Designing a minibinder against a lactoylglutathione lyase-like lyase

A tryptophan on a beta strand, with methionines, a phenylalanine and acidic residues nearby, marks the site on our target, a lactoylglutathione lyase-like lyase from Actinomycetes.

Target sequence: MITSIASAVLYVSDQDSTLEFYRDILGFDVVMDADMDEGSRWLEVKPSDAQTSIVLASAESFGKQPGEGAFLTFAADDVVATVEELRARGATTSDVTREPWGTYATVDAPDGHKLQFNERPQN

The starting binder, 81 residues long, meets it with two helices: SRRSRGSSSSSRRKRRILRQLRRVMRGLRRALRSAERQLRALEASGDDDAALRAMLEALQDSLSDQLMQAAFQYKEVLEQD

This is the structural model for those sequences.
């Protein structure tokens, strides 16, 4: 039986600039950054306490288009504070949407990926 | 007479497996690039062979999936001690 989600894959145009976004803007940890062969690179990032990692795969190397891959939703402690911090770090985000069932926003990642982050009542 | 210090038998097996996976990945990338070249040639010629295009696109997707699987196995082996 399936036991876990090992990773989610995002296909990107430039692994270096994408790593800078996830590591330096979003504050994610680098789980693995290893050469495989002929310049091919396995690059994984994740939020510090997450169990599932995100693979930032070269679209060209895998015969994909930049921007392909999973649409990801994340949990955040404080979406308003998160948007303010991400904007201060230079990211483009949506406005914060406040609903009775939750507060959420998105941040623009490289290659047109949009990352949604969600606040649950009473973190 | 124990001069075998460089690596254990598990370390030698690890390196052998990694080499085999690199060979697999190289073959998959070569086939993937060949499929991509054929798709570009089809577009450039203006040939409207929808069946051939669909077959080449399906091949490209299959090779991409196989390459991702091989790459995943490669990193799993790298993580082993």
């Amino acid at each position: 039986m399936i036991t876990s989600i090992a990773s989610a894959v995002l296909y990107v145009s430039d692994q270096d600039s994408t790593l800078e976004f996830y590591r330096d803007i979003l504050g994610f940890d680098v789980v693995m950054d290893a050469d495989m062969d002929e310049g091919s690179r396995w690059l994984e990032v994740k939020p510090s306490d997450a169990q599932t990692s995100i693979v930032l795969a070269s679209a060209e190397s895998f015969g994909k288009q930049p921007g392909e891959g999973a649409f990801l939703t994340f949990a955040a402690d404080d979406v308003v504070a998160t948007v303010e911090e991400l904007r201060a770090r230079g990211a483009t985000t949506s406005d914060v949407t406040r609903e009775p069932w939750g507060t959420y926003a998105t941040v623009d990642a490289p290659d047109g990926h949009k990352l949604q982050f969600n606040e649950r009542p009473q973190n | 007479s124990r001069r075998s210090r460089g690596s254990s038998s598990s370390s030698r097996r690890k390196r052998r497996i990694l080499r085999q996976l690199r060979r697999v990945m190289r073959g998959l990338r070569r086939a993937l690039r060949s499929a991509e070249r054929q798709l570009r040639a089809l577009e450039a010629s203006g040939d409207d062979d929808a069946a051939l295009r669909a077959m080449l696109e399906a091949l490209q997707d299959s090779l991409s999936d196989q390459l991702m699987q091989a790459a995943f196995q490669y990193k799993e082996v790298l993580e082993q001690d």

Every structure and outcome here is computed, not measured. Target residues are labelled as such; all others are the binder's.

1. Q: Met25 rests on target Met36, and Leu78 on target Met32. How do Met25 to Ala and Leu78 to Phe alter recognition of the target?

A: Predicted recognition worsens, so the starting design stays. Both contacts survive, and Phe78 also reaches target Ala34. Alanine may cover too little surface, or the ring may fit awkwardly.

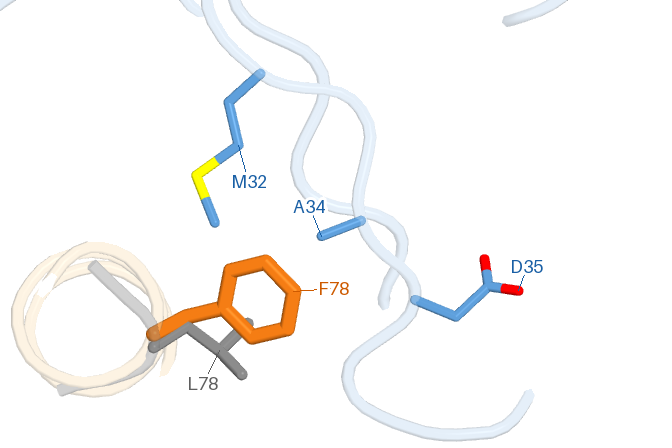
Leu78 to Phe near target Met32 and Ala34, with the old side chain gray, the new one orange and target residues blue. Here and below, any dashes link polar atoms that lie close in one sampled model; the text follows the consensus of the predictions, so the two can differ.

2. Q: In the second helix, Gln60 grazes target Gly63, while Lys75 lies against target Met32 and Trp42 and forms a salt bridge with target Glu44. With Gln60 to Arg and Lys75 to Arg, is binding tighter or looser?

A: Tighter, by prediction, and both replacements carry forward. The arginines keep the same partners, while Glu79 leaves target Met32 and the like-charged target Glu44. Reduced repulsion may help, as may arginine's broad, flat tip beside the tryptophan.

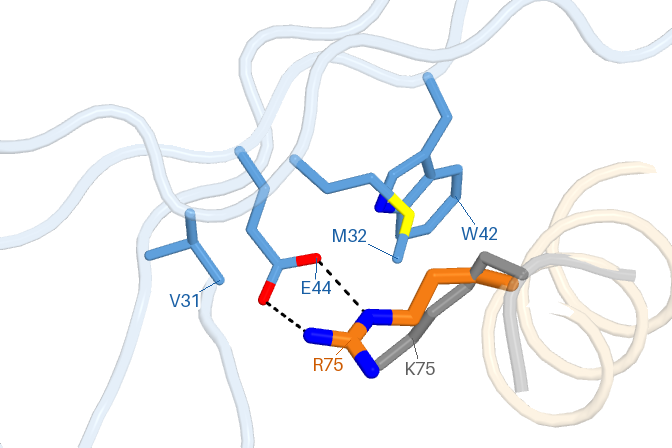
Lys75 to Arg among target Met32, Trp42 and Glu44.

3. Q: Leu32 and Leu67 press on target Phe62, and Tyr74 hydrogen-bonds to the backbone of target Met36. Can Leu32 to Lys, Leu67 to Gly and Tyr74 to Phe be regarded as beneficial?

A: No, the set is predicted to be detrimental and is dropped. Lys32 bonds to the backbone of target Glu60 and Ser61, Gly67 hardly reaches the target, and Phe74 packs without the hydrogen bond. Stripping both leucines from target Phe62 is the likeliest cost.

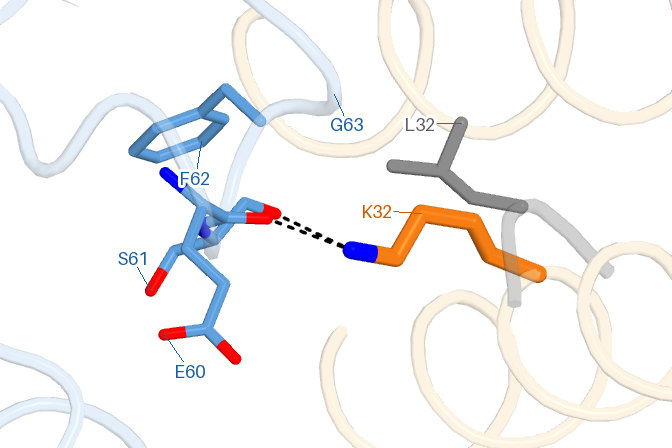
Leu32 to Lys beside target Glu60, Ser61 and Phe62.

4. Q: Met68 nestles among target Val9, Tyr11, Trp42 and Phe62, and Arg75 pairs with target Glu44. Do Met68 to Leu and Arg75 to Phe make a weaker binder than the best design so far?

A: Yes, weaker in the model. Leu68 misses target Val9 and Tyr11, while Phe75 adds packing on target Ala34 and Met36 but forms no salt bridge. Shorter reach or lost charge could be responsible.

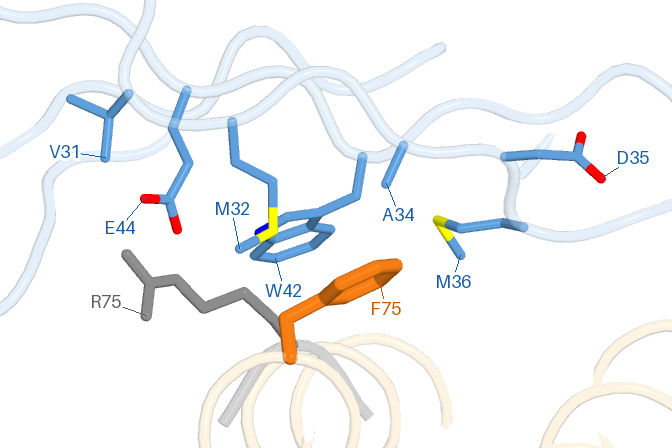
Arg75 to Phe with target Met32, Ala34, Met36, Trp42 and Glu44.

5. Q: Leu67 touches target Phe62, and Ala71 meets target Met36, Trp42 and Phe62. If the binder carried Leu67 to Phe and Ala71 to Val, would binding get stronger?

A: No, it is expected to weaken instead. Phe67 keeps its partner, but Val71 loses target Met36, and Arg29 its salt bridge with target Asp37. A rigid ring or a side chain branched near the backbone may seat the helix poorly.

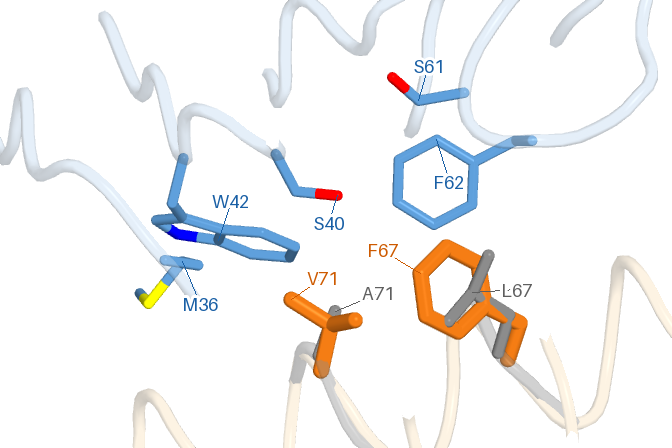
Ala71 to Val and Leu67 to Phe facing target Met36, Trp42 and Phe62.

6. Q: Ser64 hydrogen-bonds to the backbone of target Phe62, and Arg75 spans target Met32, Trp42 and Glu44. How do Ser64 to Ala and Arg75 to His alter recognition?

A: Predicted recognition worsens greatly. The binder cannot be placed reliably, so its new contacts are unknown. Alanine lacks a hydroxyl and histidine is shorter and mostly neutral, so two polar anchors may vanish together.

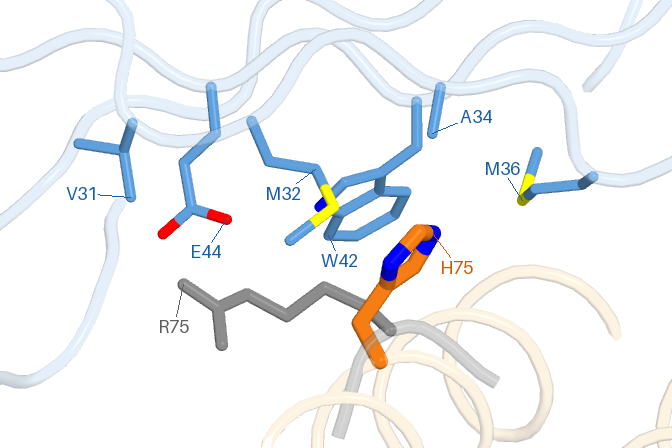
Arg75 to His shown with target Met32, Trp42 and Glu44.

7. Q: In the first helix, Arg22 leans on target Met36 and Asp37, Arg26 pairs with that aspartate, and Glu36 skims target Glu60 and Gly63. With Arg22 to Asn, Arg26 to Lys and Glu36 to Asn, is binding tighter or looser?

A: Looser, as computed. Both asparagines make only faint contact, and Lys26 touches target Asp37 without a salt bridge. The hold on this acidic stretch probably suffers.

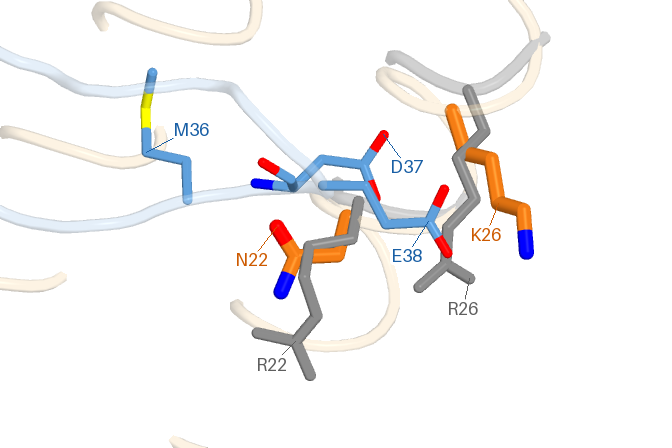
Arg26 to Lys and Arg22 to Asn near target Met36, Asp37 and Glu38.

8. Q: Glu36 still skims target Glu60, Phe72 lies on target Trp42, and Tyr74 packs against and bonds to target Met36. Can Glu36 to Val, Phe72 to Ala and Tyr74 to Ile be considered beneficial?

A: Yes, they are predicted to be beneficial, and all three carry forward. Val36 has no steady partner, while Ala72 and Ile74 retain their packing partners. The tyrosine's hydrogen bond disappears, but Arg22 now bonds to the backbone of target Met36. Less crowding, or less charge repulsion near target Glu60, might explain the gain.

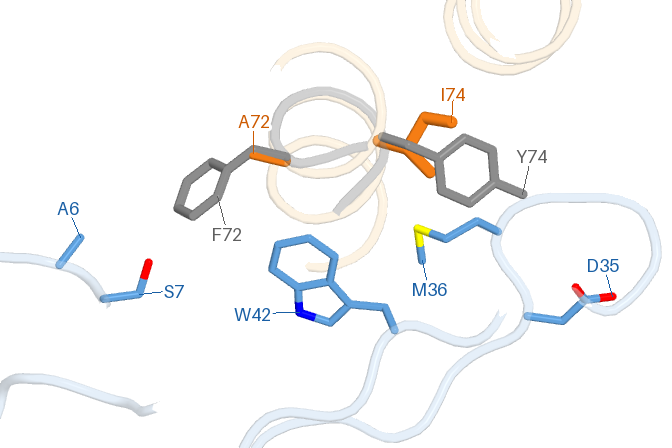
Phe72 to Ala and Tyr74 to Ile beside target Met36 and Trp42.

9. Q: Ala35 has no lasting contact, and Arg75 holds target Met32, Trp42 and Glu44. Do Ala35 to Val and Arg75 to Lys make a weaker binder?

A: Yes, predicted binding is weaker. Val35 finds no partner and Lys75 keeps the same ones, so the contacts explain little. Glu79 returns to target Met32, and the result agrees with trial 2 in suggesting a preference for arginine.

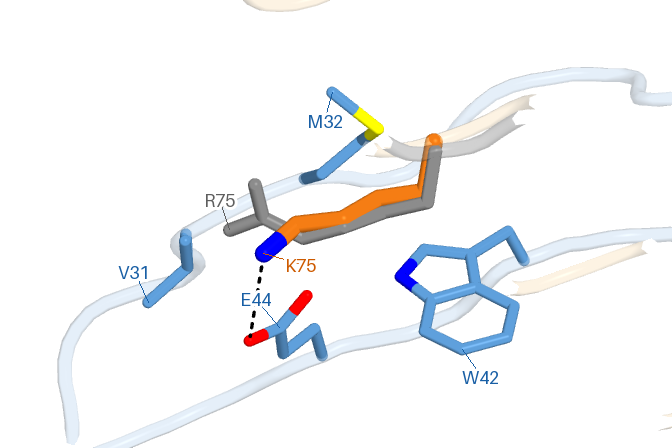
Arg75 to Lys among target Met32, Trp42 and Glu44.

10. Q: Ser64 bonds to target Phe62, Met68 reaches target Val9 and Tyr11, and Glu79 brushes target Met32. Would Ser64 to Ala, Met68 to Phe and Glu79 to Leu strengthen binding?

A: No, modelled binding weakens. Leu79 settles on target Met32, but Ala64 loses the hydrogen bond and Phe68 trades target Tyr11 for target Val55. Either loss could outweigh the added packing.

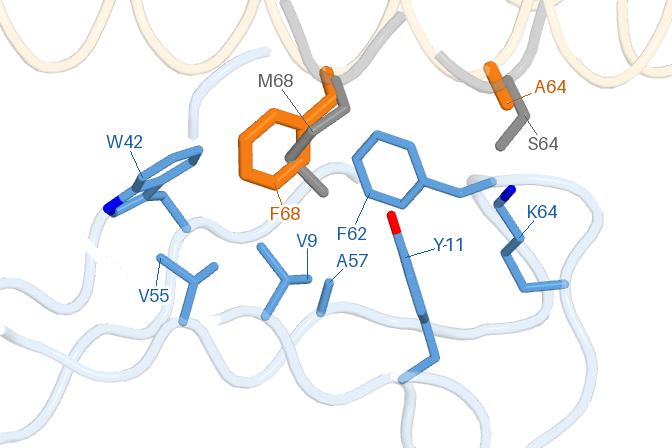
Met68 to Phe and Ser64 to Ala with target Val9, Tyr11, Val55 and Phe62.

11. Q: Met25 covers target Met36 and Asp37, and Ala71 touches target Trp42. How do Met25 to Ile and Ala71 to Glu alter recognition?

A: Predicted recognition becomes far worse. No trustworthy arrangement of the complex emerges. Burying a carboxylate among hydrophobic residues is a plausible cause, though the isoleucine may contribute.

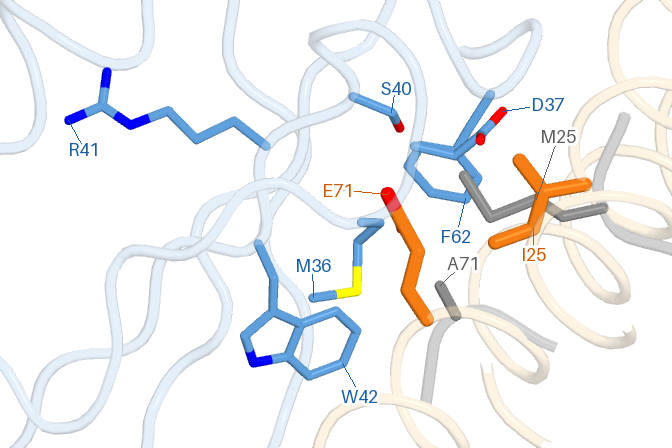
Ala71 to Glu and Met25 to Ile, overlaid on the earlier design's pose, near target Met36, Asp37 and Trp42.

12. Q: Ala71 still touches target Trp42, while Gln73 has no steady partner. With Ala71 to Met and Gln73 to Glu, is binding tighter or looser?

A: Tighter in the prediction, and both replacements carry forward. Met71 spreads across target Met36, Ser40, Trp42 and Phe62, and Met25 and Arg29 also gain target Ser40, although Arg29 loses its salt bridge with target Asp37. Glu73 remains unengaged, so flexible methionine filling a hydrophobic space is the likelier cause, though it is not tested alone.

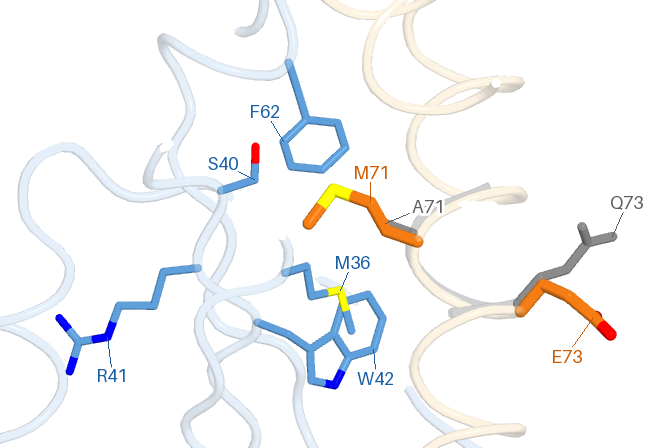
Ala71 to Met and Gln73 to Glu with target Met36, Ser40, Trp42 and Phe62.

13. Q: Val24, Arg33 and Glu76 make no consistent contact with the target. Can Val24 to Arg, Arg33 to His and Glu76 to Asp be regarded as beneficial?

A: No, they are predicted to be about neutral and are not kept. Only His33 grazes anything, target Ser61, so these positions probably lie too far out to matter much.

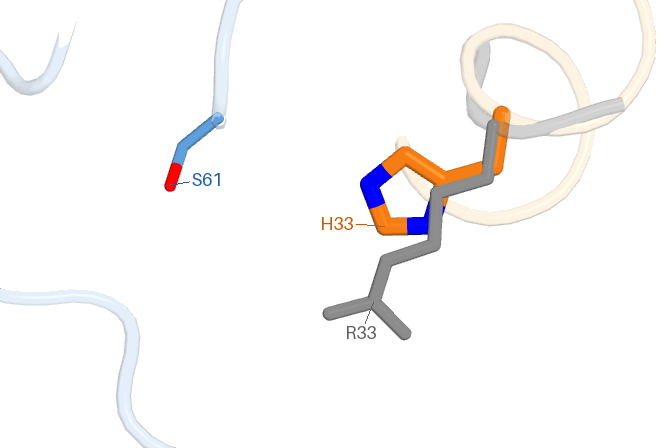
Arg33 to His beside target Ser61.

14. Q: Val36 lightly touches target Gly63, as Glu79 does target Met32. Do Val36 to Phe and Glu79 to Gln make a weaker binder?

A: Yes, weaker as modelled. Both contacts stay marginal and offer no explanation. Elsewhere, Arg29 loses its hydrogen bond to target Asp37 and its salt bridge with target Glu38, so the effect may be indirect.

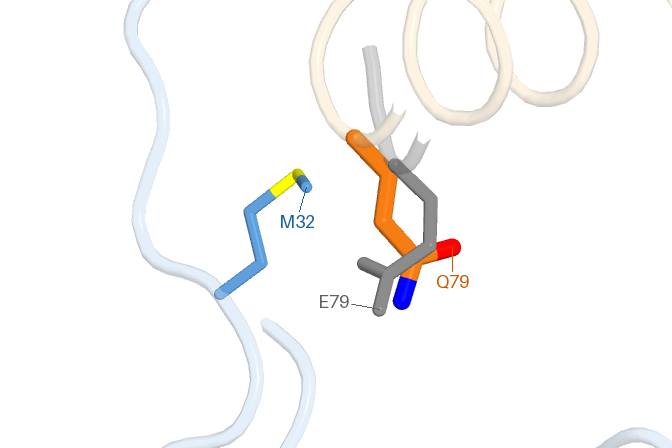
Glu79 to Gln beside target Met32.

15. Q: Asp65 has no regular partner, Arg75 pairs with target Glu44, and Glu79 brushes target Met32. Would Asp65 to Lys, Arg75 to Lys and Glu79 to Lys strengthen binding?

A: No, it is expected to weaken. Lys65 stays unengaged, Lys79 rests on target Met32, and Lys75 adds target Met36. However, the salt bridges from positions 75 and 29 to target Glu44 and Glu38 disappear, suggesting that placement of charge matters more than quantity.

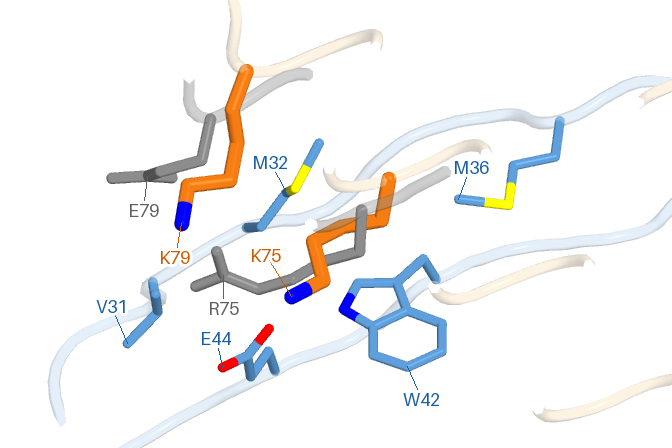
Arg75 to Lys and Glu79 to Lys near target Met32, Trp42 and Glu44.

16. Q: Arg29 bonds to target Asp37, Glu38 and Ser40, Leu67 lies on target Phe62, and Glu79 brushes target Met32. How do Arg29 to Gln, Leu67 to Ser and Glu79 to Lys alter recognition?

A: Predicted recognition worsens. Gln29 bonds to target Ser40 and Ser61 but leaves the acidic pair, Ser67 still meets target Phe62, and Lys79 stays marginal. Arg33 picks up a salt bridge with target Glu38, apparently too little to replace the arginine's network or the leucine's hydrophobic surface.

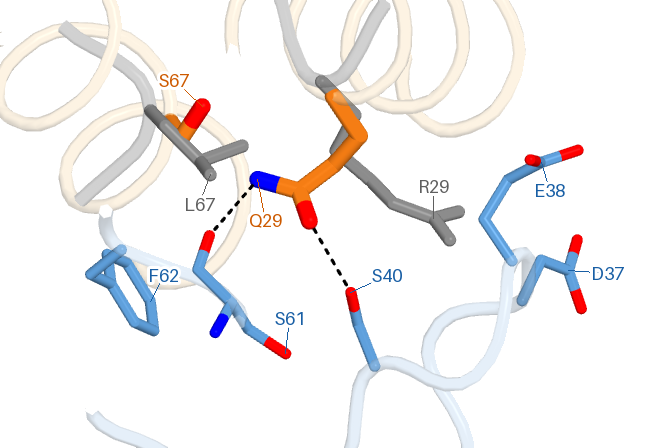
Arg29 to Gln and Leu67 to Ser with target Asp37, Glu38, Ser40 and Phe62.

The best design overall comes from trial 12 and is predicted to be far better than the start. It carries Glu36 to Val, Gln60 to Arg, Ala71 to Met, Phe72 to Ala, Gln73 to Glu, Tyr74 to Ile and Lys75 to Arg.

Final sequence: SRRSRGSSSSSRRKRRILRQLRRVMRGLRRALRSAVRQLRALEASGDDDAALRAMLEALRDSLSDQLMQAMAEIREVLEQD

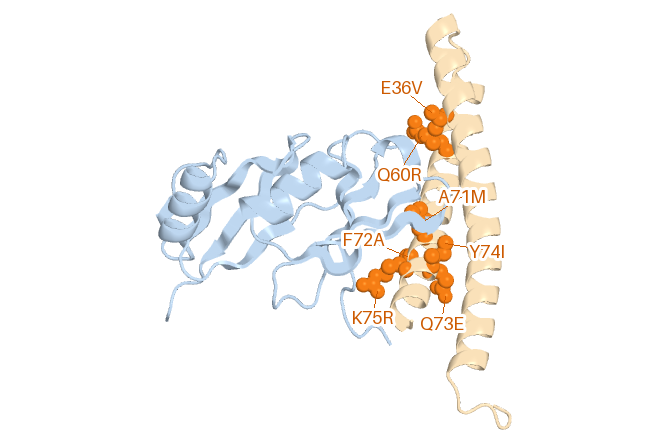
The final complex, with the target pale blue, the binder pale orange and side chains that differ from the start as orange spheres.

So what does this target want? Since the replacements come in groups, single positions are judged by inference. The predictions favor flexible methionines at binder positions 68 and 71, against target Trp42 and Phe62. Around them sit aliphatic side chains: Leu32 and Leu67 on target Phe62, Met25 and Ile74 on target Met36, and Leu78 on target Met32. Positions 72 and 74 need no aromatic ring.

At the rim, they favor Ser64 bonding to the target's backbone, Arg75 pairing with target Glu44, and Arg22, Arg26 and Arg29 along target Met36, Asp37 and Glu38. They disfavor designs that put an acid at position 71, swap the leucines around target Phe62 for tiny or polar residues, or give up those arginines.